# Reading an antibody interface with an EthD domain, round by round

The antibody Fv in this series covered a mixed surface on an EthD domain-containing protein from Bacillales. Helices presented tryptophan, leucines and acidic side chains, strands contributed isoleucines, and loops carried both positive and negative charges.

Target sequence: MKGVNVYPENGHSIVAVIRRKPGMTLEEFHYHYKNIHAPLSAQLPGLLSYRQHPTRKPGQGDGQYMPDELLYDAVSIYIFESAAAAEAAWLSPEGLLLDEDTVKFIDTDTQIILPVIPRQVV

Starting antibody: VH: QLQLQESGPGLVKPSETLTLTCTVSGGSVTDSDYYLVWIRQPPGKGLEWIGHIRGGERTNYNPSLKSRVTVSVDTSKNQFSLKLNSVAATDTALYYCARFPRLPEPDNSDIWGQGTLVTVSS VL: QSALTQPASVSGSPGQSITISCTGTSSDVGLLLYISWYQQHPGKAPELMIYKDIYRISGVSDRFSGSKSGNTASLTISGLQAEDEADYYCSSKTQNAQFVFGGGTKLTVL

Folding the sequences together gives this model.
């Protein structure tokens, strides 16, 4: 429906900018990210939206690619009902399983976690 | 059974370099699932993180000490070391080495050495 | 620079509950910036008690509980016992993989 805000007024969004674990190939990373990590992320309580954004690499159609000097492999965007819901989600049993999976394929020392305000214009 | 043991001088003169070594038994100094950490505690005072190394190569340091500190590994001896340059009386402390997991679990906790006292005196 | 602020001391009588606070900025305490709690008896190395704000390490009594709200984490000790007399530290890992410790709280059991 046009004009309906799909995010709650007090909603909370988290952006994670991630690199693969050292020693992992890009193919191994994206297989895990899509097929193993995504289903676990989808189980987080209070989650309204979860979207994965692999960075563009050469050979992936027309468009701009992630510059080699940045070396990030993906952006994950989470939207929760509230900041309290987001905190509870990561402390939940589902959040514990997600943290266990995260350290298997993500370089947690270089990831950037940004709490953000989602603003839908179109 | 994993154990950590600090070794090094108990007395260092002002302006000299303090070198401490931690011997790791029952685990690898290159295991990237763990931080290998140096922490100090001046007599009667609180804990201060000095720095760490992960996976034998990735270092991070307390900004207040960064210009004077180096943490490194020796894989052949399964040891990691602290070098602190240009010591002063304020560097007198009990020095701990420790191993922190990237993801703590009920049965995967920190392991600490017993600590070694270093006195900076002329 | 960011620091974790704890009261210098707290006290309680056996059987009572006490709470130790740990307050920081959003870069030290907050969403996905987990607080750990350590207990240190005199002459001994610190021991991790609570990780990820609320979870206990195996062997830690359920009298110890952690919580967090906004930029403040709390350690609550119920049914206070003489052996709980120790120094307590909160700790956090920043997004840049830097560790920070609070100044410590001396717990006295009266």
């Amino acid at each position: 429906m046009k004009g309906v805000n799909v995010y709650p007024e007090n909603g909370h969004s988290i952006v994670a900018v991630i690199r693969r674990k050292p020693g992992m190939t890009l193919e191994e990373f994206h297989y895990h990210y899509k097929n193993i990590h995504a289903p676990l992320s989808a189980q987080l309580p209070g989650l309204l939206s979860y979207r994965q954004h692999p960075t563009r690499k050469p050979g992936q159609g027309d468009g701009q690619y992630m510059p080699d000097e940045l070396l990030y492999d993906a952006v994950s965007i989470y939207i929760f009902e509230s900041a309290a819901a987001a905190e509870a989600a990561w402390l939940s049993p589902e959040g514990l399983l997600l943290d266990e999976d995260t350290v298997k394929f993500i370089d947690t020392d270089t990831q950037i976690i940004l709490p953000v305000i989602p603003r839908q214009v179109v | 059974q994993l154990q950590l043991q600090e070794s090094g001088p108990g007395l260092v003169k002002p302006s000299e370099t303090l070198t401490l070594t931690c011997t790791v038994s029952g685990g690898s100094v290159t295991d990237s699932d763990y931080y290998l950490v140096w922490i100090r505690q001046p007599p009667g005072k609180g804990l201060e993180w000095i720095g760490h190394i992960r996976g034998g190569e990735r270092t991070n340091y307390n900004p207040s000490l960064k210009s004077r500190v180096t943490v490194s590994v020796d894989t052949s001896k399964n040891q990691f070391s602290l070098k602190l340059n240009s010591v002063a009386a304020t560097d007198t402390a009990l020095y701990y080495c420790a191993r922190f997991p990237r993801l703590p679990e009920p049965d995967n906790s920190d392991i600490w050495g017993q600590g070694t006292l270093v006195t900076v005196s002329s | 620079q960011s620091a974790l602020t704890q009261p210098a001391s707290v006290s309680g009588s056996p059987g009572q509950s006490i709470t130790i606070s740990c307050t920081g900025t959003s870069s030290d305490v907050g969403l996905l910036l987990y607080i750990s709690w350590y207990q240190q008896h005199p002459g001994k190395a610190p021991e991790l008690m609570i990780y990820k704000d609320i979870y206990r390490i195996s062997g830690v009594s359920d009298r110890f509980s952690g919580s967090k709200s906004g930029n403040t984490a709390s350690l609550t000790i119920s049914g206070l016992q003489a052996e709980d007399e120790a120094d307590y530290y909160c700790s956090s890992k920043t997004q840049n993989a830097q560790f920070v410790f609070g100044g410590g709280t001396k717990l006295t059991v009266l």

All structures here were predicted, and every binding outcome was computed from them rather than measured. Residues are numbered sequentially along each chain. Each round was compared with the parent, meaning the best design up to that point.

## 1. Light-chain L32->Y and Q95->I

With these replacements, predicted affinity fell far below the parent's. Light-chain L32 had rested against target I14, W90 and I113, while light-chain Q95 hydrogen-bonded to the I113 backbone. Isoleucine's side chain cannot make that bond, and tyrosine may have crowded the patch, but no reliable pose emerged to support either explanation.

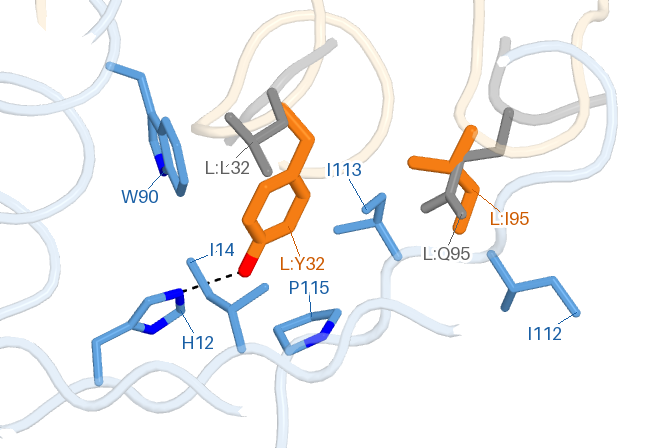
Light-chain L32->Y and Q95->I are shown near target I14, W90 and I113, with old side chains gray, new ones orange and target residues blue. The close-ups each come from a single predicted structure, whose polar contacts are dashed; only those that persist from model to model count as bonds in the text.

## 2. Light-chain Y55->F

Introducing Y55->F lowered predicted binding. The tyrosine had touched target L91 and L96 and hydrogen-bonded to the L91 backbone. Phenylalanine keeps the ring without the hydroxyl, suggesting that the bond mattered in this parent, although the variant's placement was uncertain.

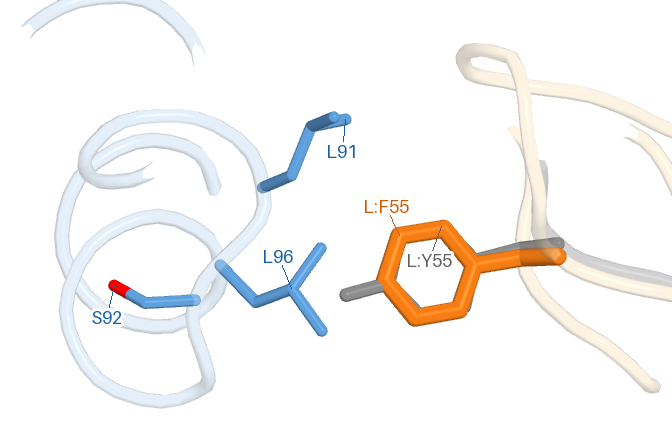
Light-chain Y55->F is shown with target L91, S92 and L96.

## 3. Light-chain L31->H

With L31->H, modelled binding went down sharply. The leucine had nestled among target H12, I14, A86 and E87. A flat, polar imidazole may have fitted there poorly, though the new contacts could not be established.

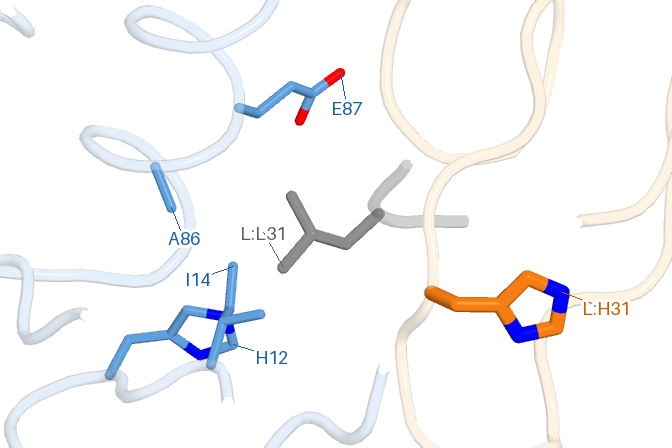
Light-chain L31->H appears beside target H12, I14, A86 and E87.

## 4. Heavy-chain S32->R

What S32->R did was greatly reduce predicted binding. The serine had no consistent target contact and the variant had no dependable pose, so contacts did not explain the loss.

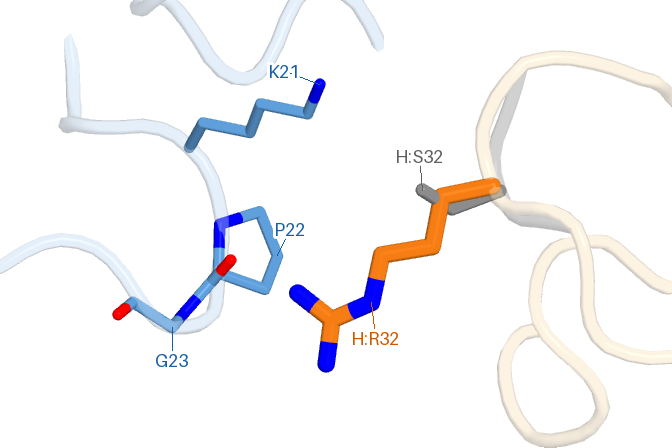
Heavy-chain S32->R is overlaid on the parent's pose near target K21, P22 and G23.

## 5. Heavy-chain R58->L and L103->H

This variant's computed affinity decreased steeply. Heavy-chain R58 had formed a salt bridge with target D107, and heavy-chain L103 had lain against target D99 and E100. Losing the arginine's charge was one plausible cost, but the complex was poorly defined and neither replacement was isolated.

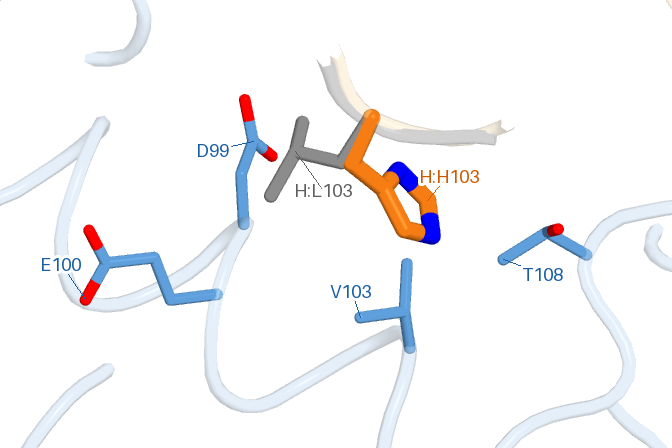
Heavy-chain L103->H is overlaid on the parent's pose near target D99, E100 and V103.

## 6. Heavy-chain R58->L and L103->K

Introducing this pair also lowered predicted binding greatly, leaving no trustworthy pose. Lysine could in principle pair with target D99 or E100, which the leucine had touched. Any such benefit apparently failed to offset the loss of that packing or of the bridge to target D107.

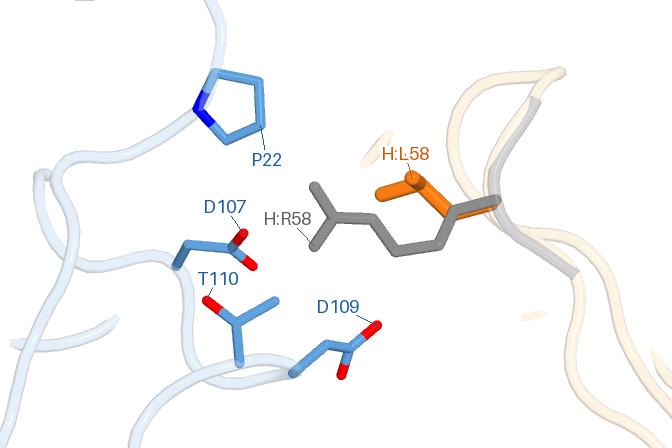
Heavy-chain R58->L is overlaid on the parent's pose near target D107 and D109.

## 7. Heavy-chain R102->F and light-chain D53->V

Modelled binding went down with these replacements. Both removed a possible repulsion: heavy-chain R102 had sat near target K21, and light-chain D53 near target E87. However, the arginine had also touched target V103 and hydrogen-bonded to T108, a bond phenylalanine's ring cannot reproduce. With the new geometry unresolved, the cause remained open.

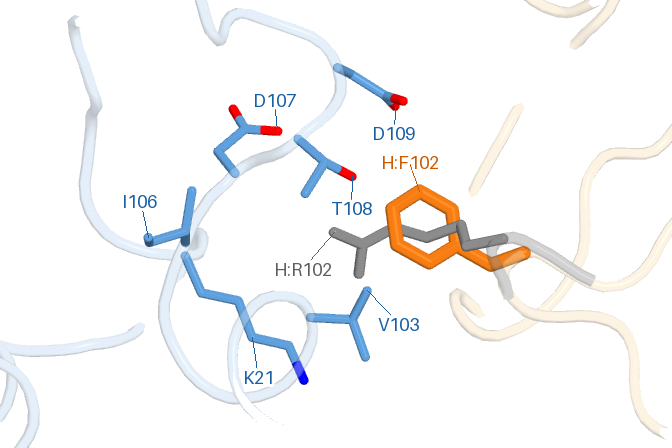
Heavy-chain R102->F is shown with target K21, V103 and T108.

## 8. Light-chain G30->F and N96->G

This pair boosted predicted binding greatly, and both replacements were carried forward. Neither original residue had held a steady target contact. Afterwards light-chain F30 still had none, and light-chain G96 only grazed target D109.

Elsewhere, light-chain D28 gained contact with target P115, light-chain L31 left target I14 and A86, and heavy-chain R54 lost its bridge to target D107. Glycine's flexibility might have let its loop settle differently, but the contacts did not explain the gain, and neither replacement could be credited alone.

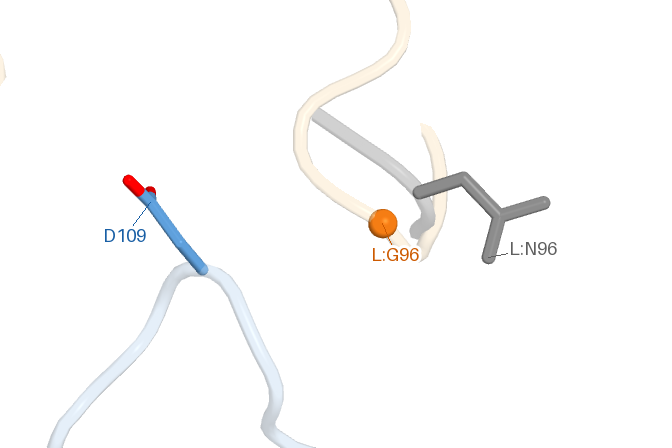
Light-chain N96->G appears beside target D109.

## 9. Heavy-chain R58->V

Predicted affinity decreased relative to the new parent. Arginine's salt bridge with target D107 gave way to a glancing valine contact with target D109. Heavy-chain R54 regained its own bridge to D107, apparently without compensating, which suggested that this acidic loop favored a long, positive side chain at heavy-chain 58.

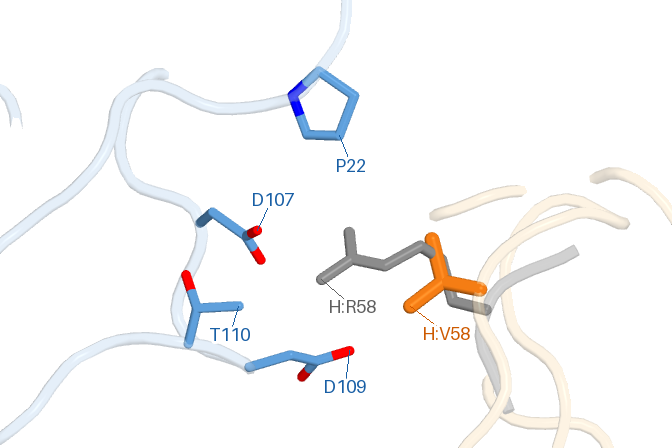
Heavy-chain R58->V is shown with target D107, D109 and T110.

## 10. Light-chain G96->F

Introducing G96->F lowered computed binding sharply. Glycine had only brushed target D109, and the variant could not be placed reliably. A large, rigid ring may have been hard to accommodate beside this polar loop.

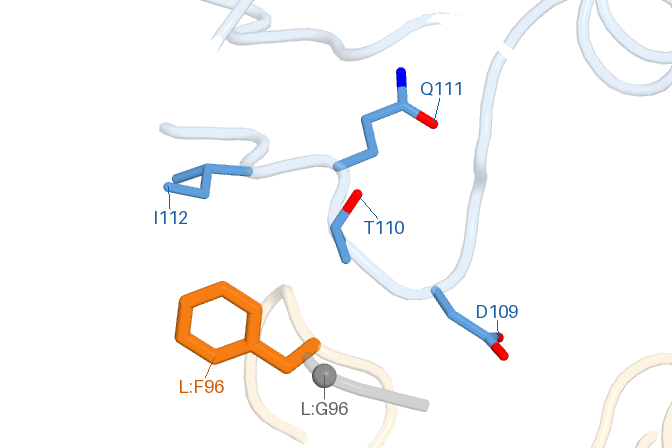
Light-chain G96->F appears near target D109, T110, Q111 and I112.

## 11. Light-chain K52->F

With K52->F, predicted binding went far down. Lysine had done two jobs, lying against target L91 and L96 while forming a salt bridge with target D99. Phenylalanine offers nonpolar surface without charge, so the missing bridge probably contributed, though the new pose was uncertain.

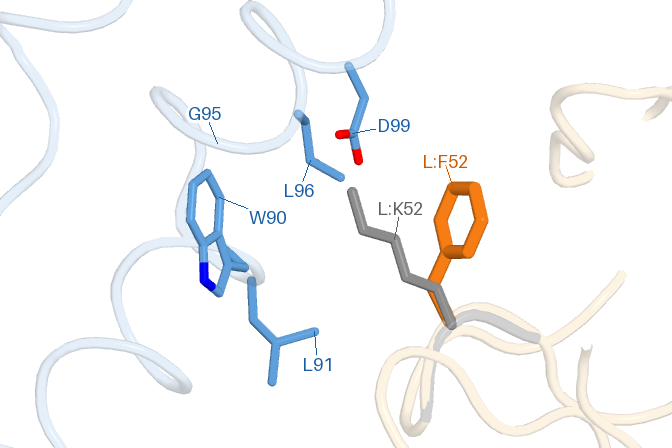
Light-chain K52->F is overlaid on the parent's pose near target L91, L96 and D99.

## 12. Light-chain D28->W and Q95->I

Together these greatly reduced modelled binding and yielded no convincing complex. Light-chain D28 had touched target P115, where tryptophan would need much more room, and light-chain Q95 had bonded to the target I113 backbone. Both variants containing Q95->I fared badly, hinting that this bond mattered, but each included another replacement.

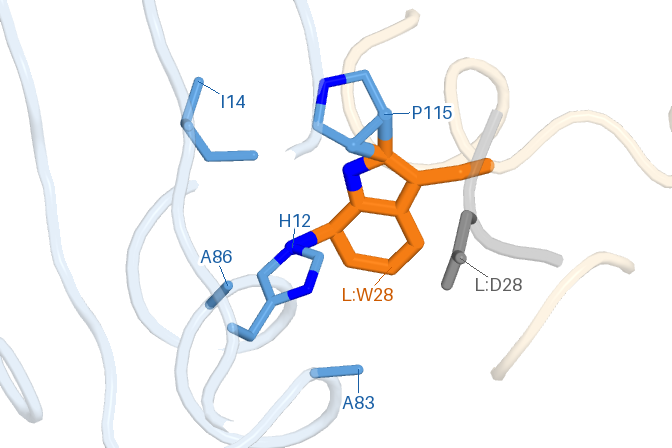
Light-chain D28->W is shown with target H12, I14 and P115.

## 13. Light-chain D53->V

This variant's predicted affinity increased, and it became the parent. Aspartate had scarcely reached target L91, whereas valine packed against it, plausibly a better match for a hydrocarbon neighbor. Heavy-chain D33 and R54 also gained salt bridges with target K21 and D107, respectively, although some light-chain packing was lost and heavy-chain R102 approached K21 again.

In hindsight, heavy-chain R102->F was the likelier liability in round 7, though the parents differed.

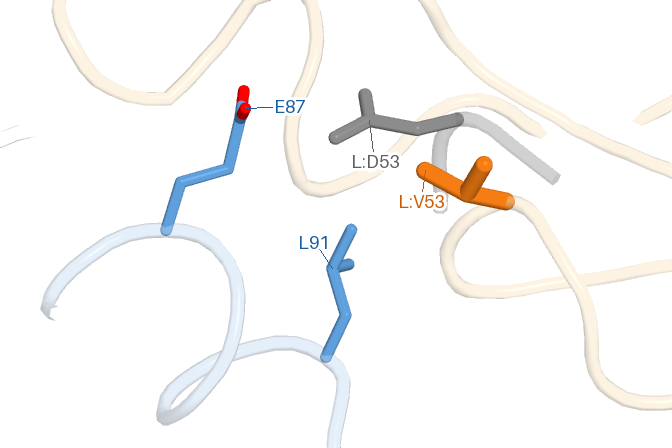
Light-chain D53->V appears beside target E87 and L91.

## 14. Light-chain G96->L

Introducing G96->L left predicted binding about the same, so the parent kept glycine. The faint contact with target D109 disappeared, while light-chain K93 gained a salt bridge to that aspartate. Glycine was therefore not essential, and leucine may have avoided crowding that phenylalanine could not.

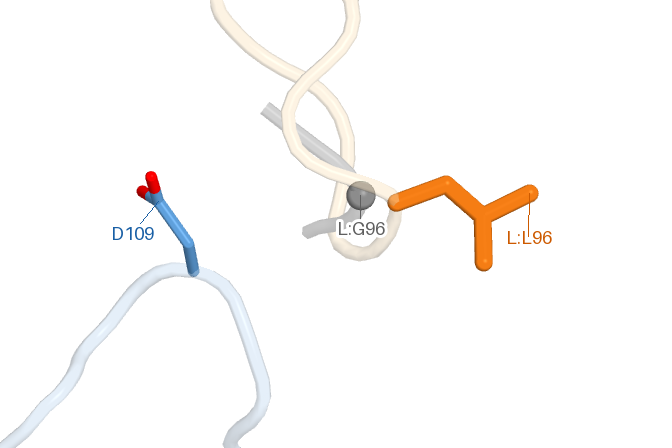
Light-chain G96->L is shown near target D109.

## 15. Heavy-chain R102->D

With R102->D, modelled binding went up, and the replacement was kept. Aspartate gave up arginine's bonds to the target V103 and I106 backbones, but preserved the V103 packing and T108 hydrogen bond, and added packing on T108. Heavy-chain R54 also bonded to T108 while losing its bridge to target D107.

The likely advantage was relief of repulsion with target K21 by a side chain that, unlike phenylalanine, could still hydrogen-bond.

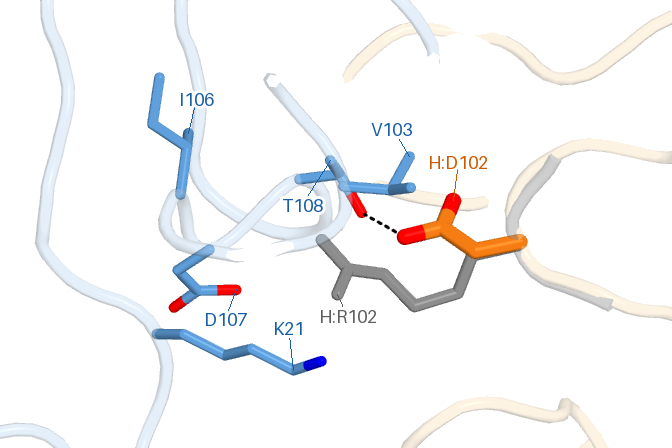
Heavy-chain R102->D appears with target K21, V103, I106 and T108.

## 16. Light-chain K52->G

What K52->G did was reduce predicted binding. Lysine had bonded to the target W90 backbone, leaned on L96 and bridged to D99, whereas glycine merely skimmed target L91. Since both a large and a minimal neutral residue fell short, lysine's combination of reach and charge probably mattered.

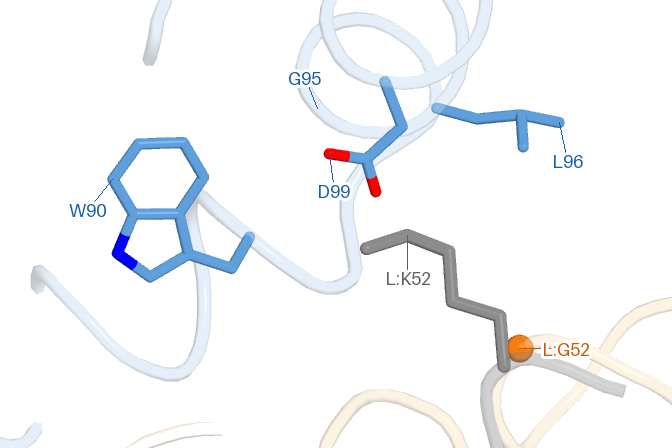
Light-chain K52->G is shown with target W90, L96 and D99.

## 17. Light-chain F30->Y and Y55->P

Computed affinity roughly matched the parent's, and neither replacement was retained. Light-chain F30 had by now settled against target I14, W90 and I113. Tyrosine kept the I113 contact and added a hydrogen bond to target Q111. Light-chain P55 still touched target L96 but lacked the old bonds to the L91 and S92 backbones. Gains and losses may have cancelled, though the paired change could not establish that.

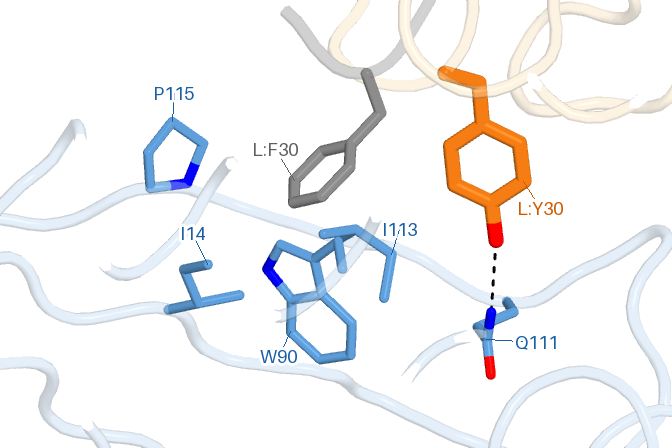
Light-chain F30->Y appears near target I14, W90, Q111 and I113.

## What the predictions favored

The best design came from round 15 and was predicted to bind far better than the start. It carried heavy-chain R102->D and light-chain G30->F, D53->V and N96->G.

Final antibody: VH: QLQLQESGPGLVKPSETLTLTCTVSGGSVTDSDYYLVWIRQPPGKGLEWIGHIRGGERTNYNPSLKSRVTVSVDTSKNQFSLKLNSVAATDTALYYCARFPDLPEPDNSDIWGQGTLVTVSS VL: QSALTQPASVSGSPGQSITISCTGTSSDVFLLLYISWYQQHPGKAPELMIYKVIYRISGVSDRFSGSKSGNTASLTISGLQAEDEADYYCSSKTQGAQFVFGGGTKLTVL

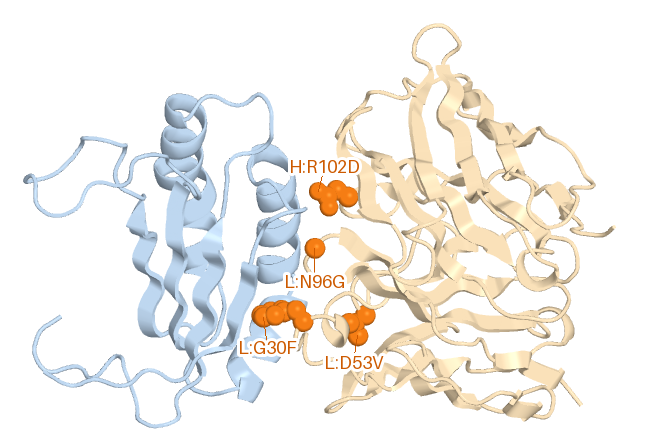
The final complex shows the target in pale blue and the antibody in pale orange, with side chains that differ from the start as orange spheres.

On the target's hydrophobic surface, the predictions favored nonpolar packing bordered by polar anchors. Light-chain F30 covered target I14, W90 and I113, and light-chain V53 met target L91. Light-chain K52 supplied a long, positive partner for target D99, while light-chain Y55 and Q95 hydrogen-bonded to the target backbone.

Along the charged loops, they favored matching each local charge: heavy-chain R54 and R58 by target D107 and D109, heavy-chain D33 opposite target K21, and a short, acidic hydrogen-bond partner for target T108 at heavy-chain 102. Heavy-chain L103 added packing on the adjacent helix.

The predictions argued against removing the positive charge at heavy-chain 58 or light-chain 52, and against arginine at heavy-chain 32, histidine at light-chain 31 or phenylalanine at light-chain 55 or 96.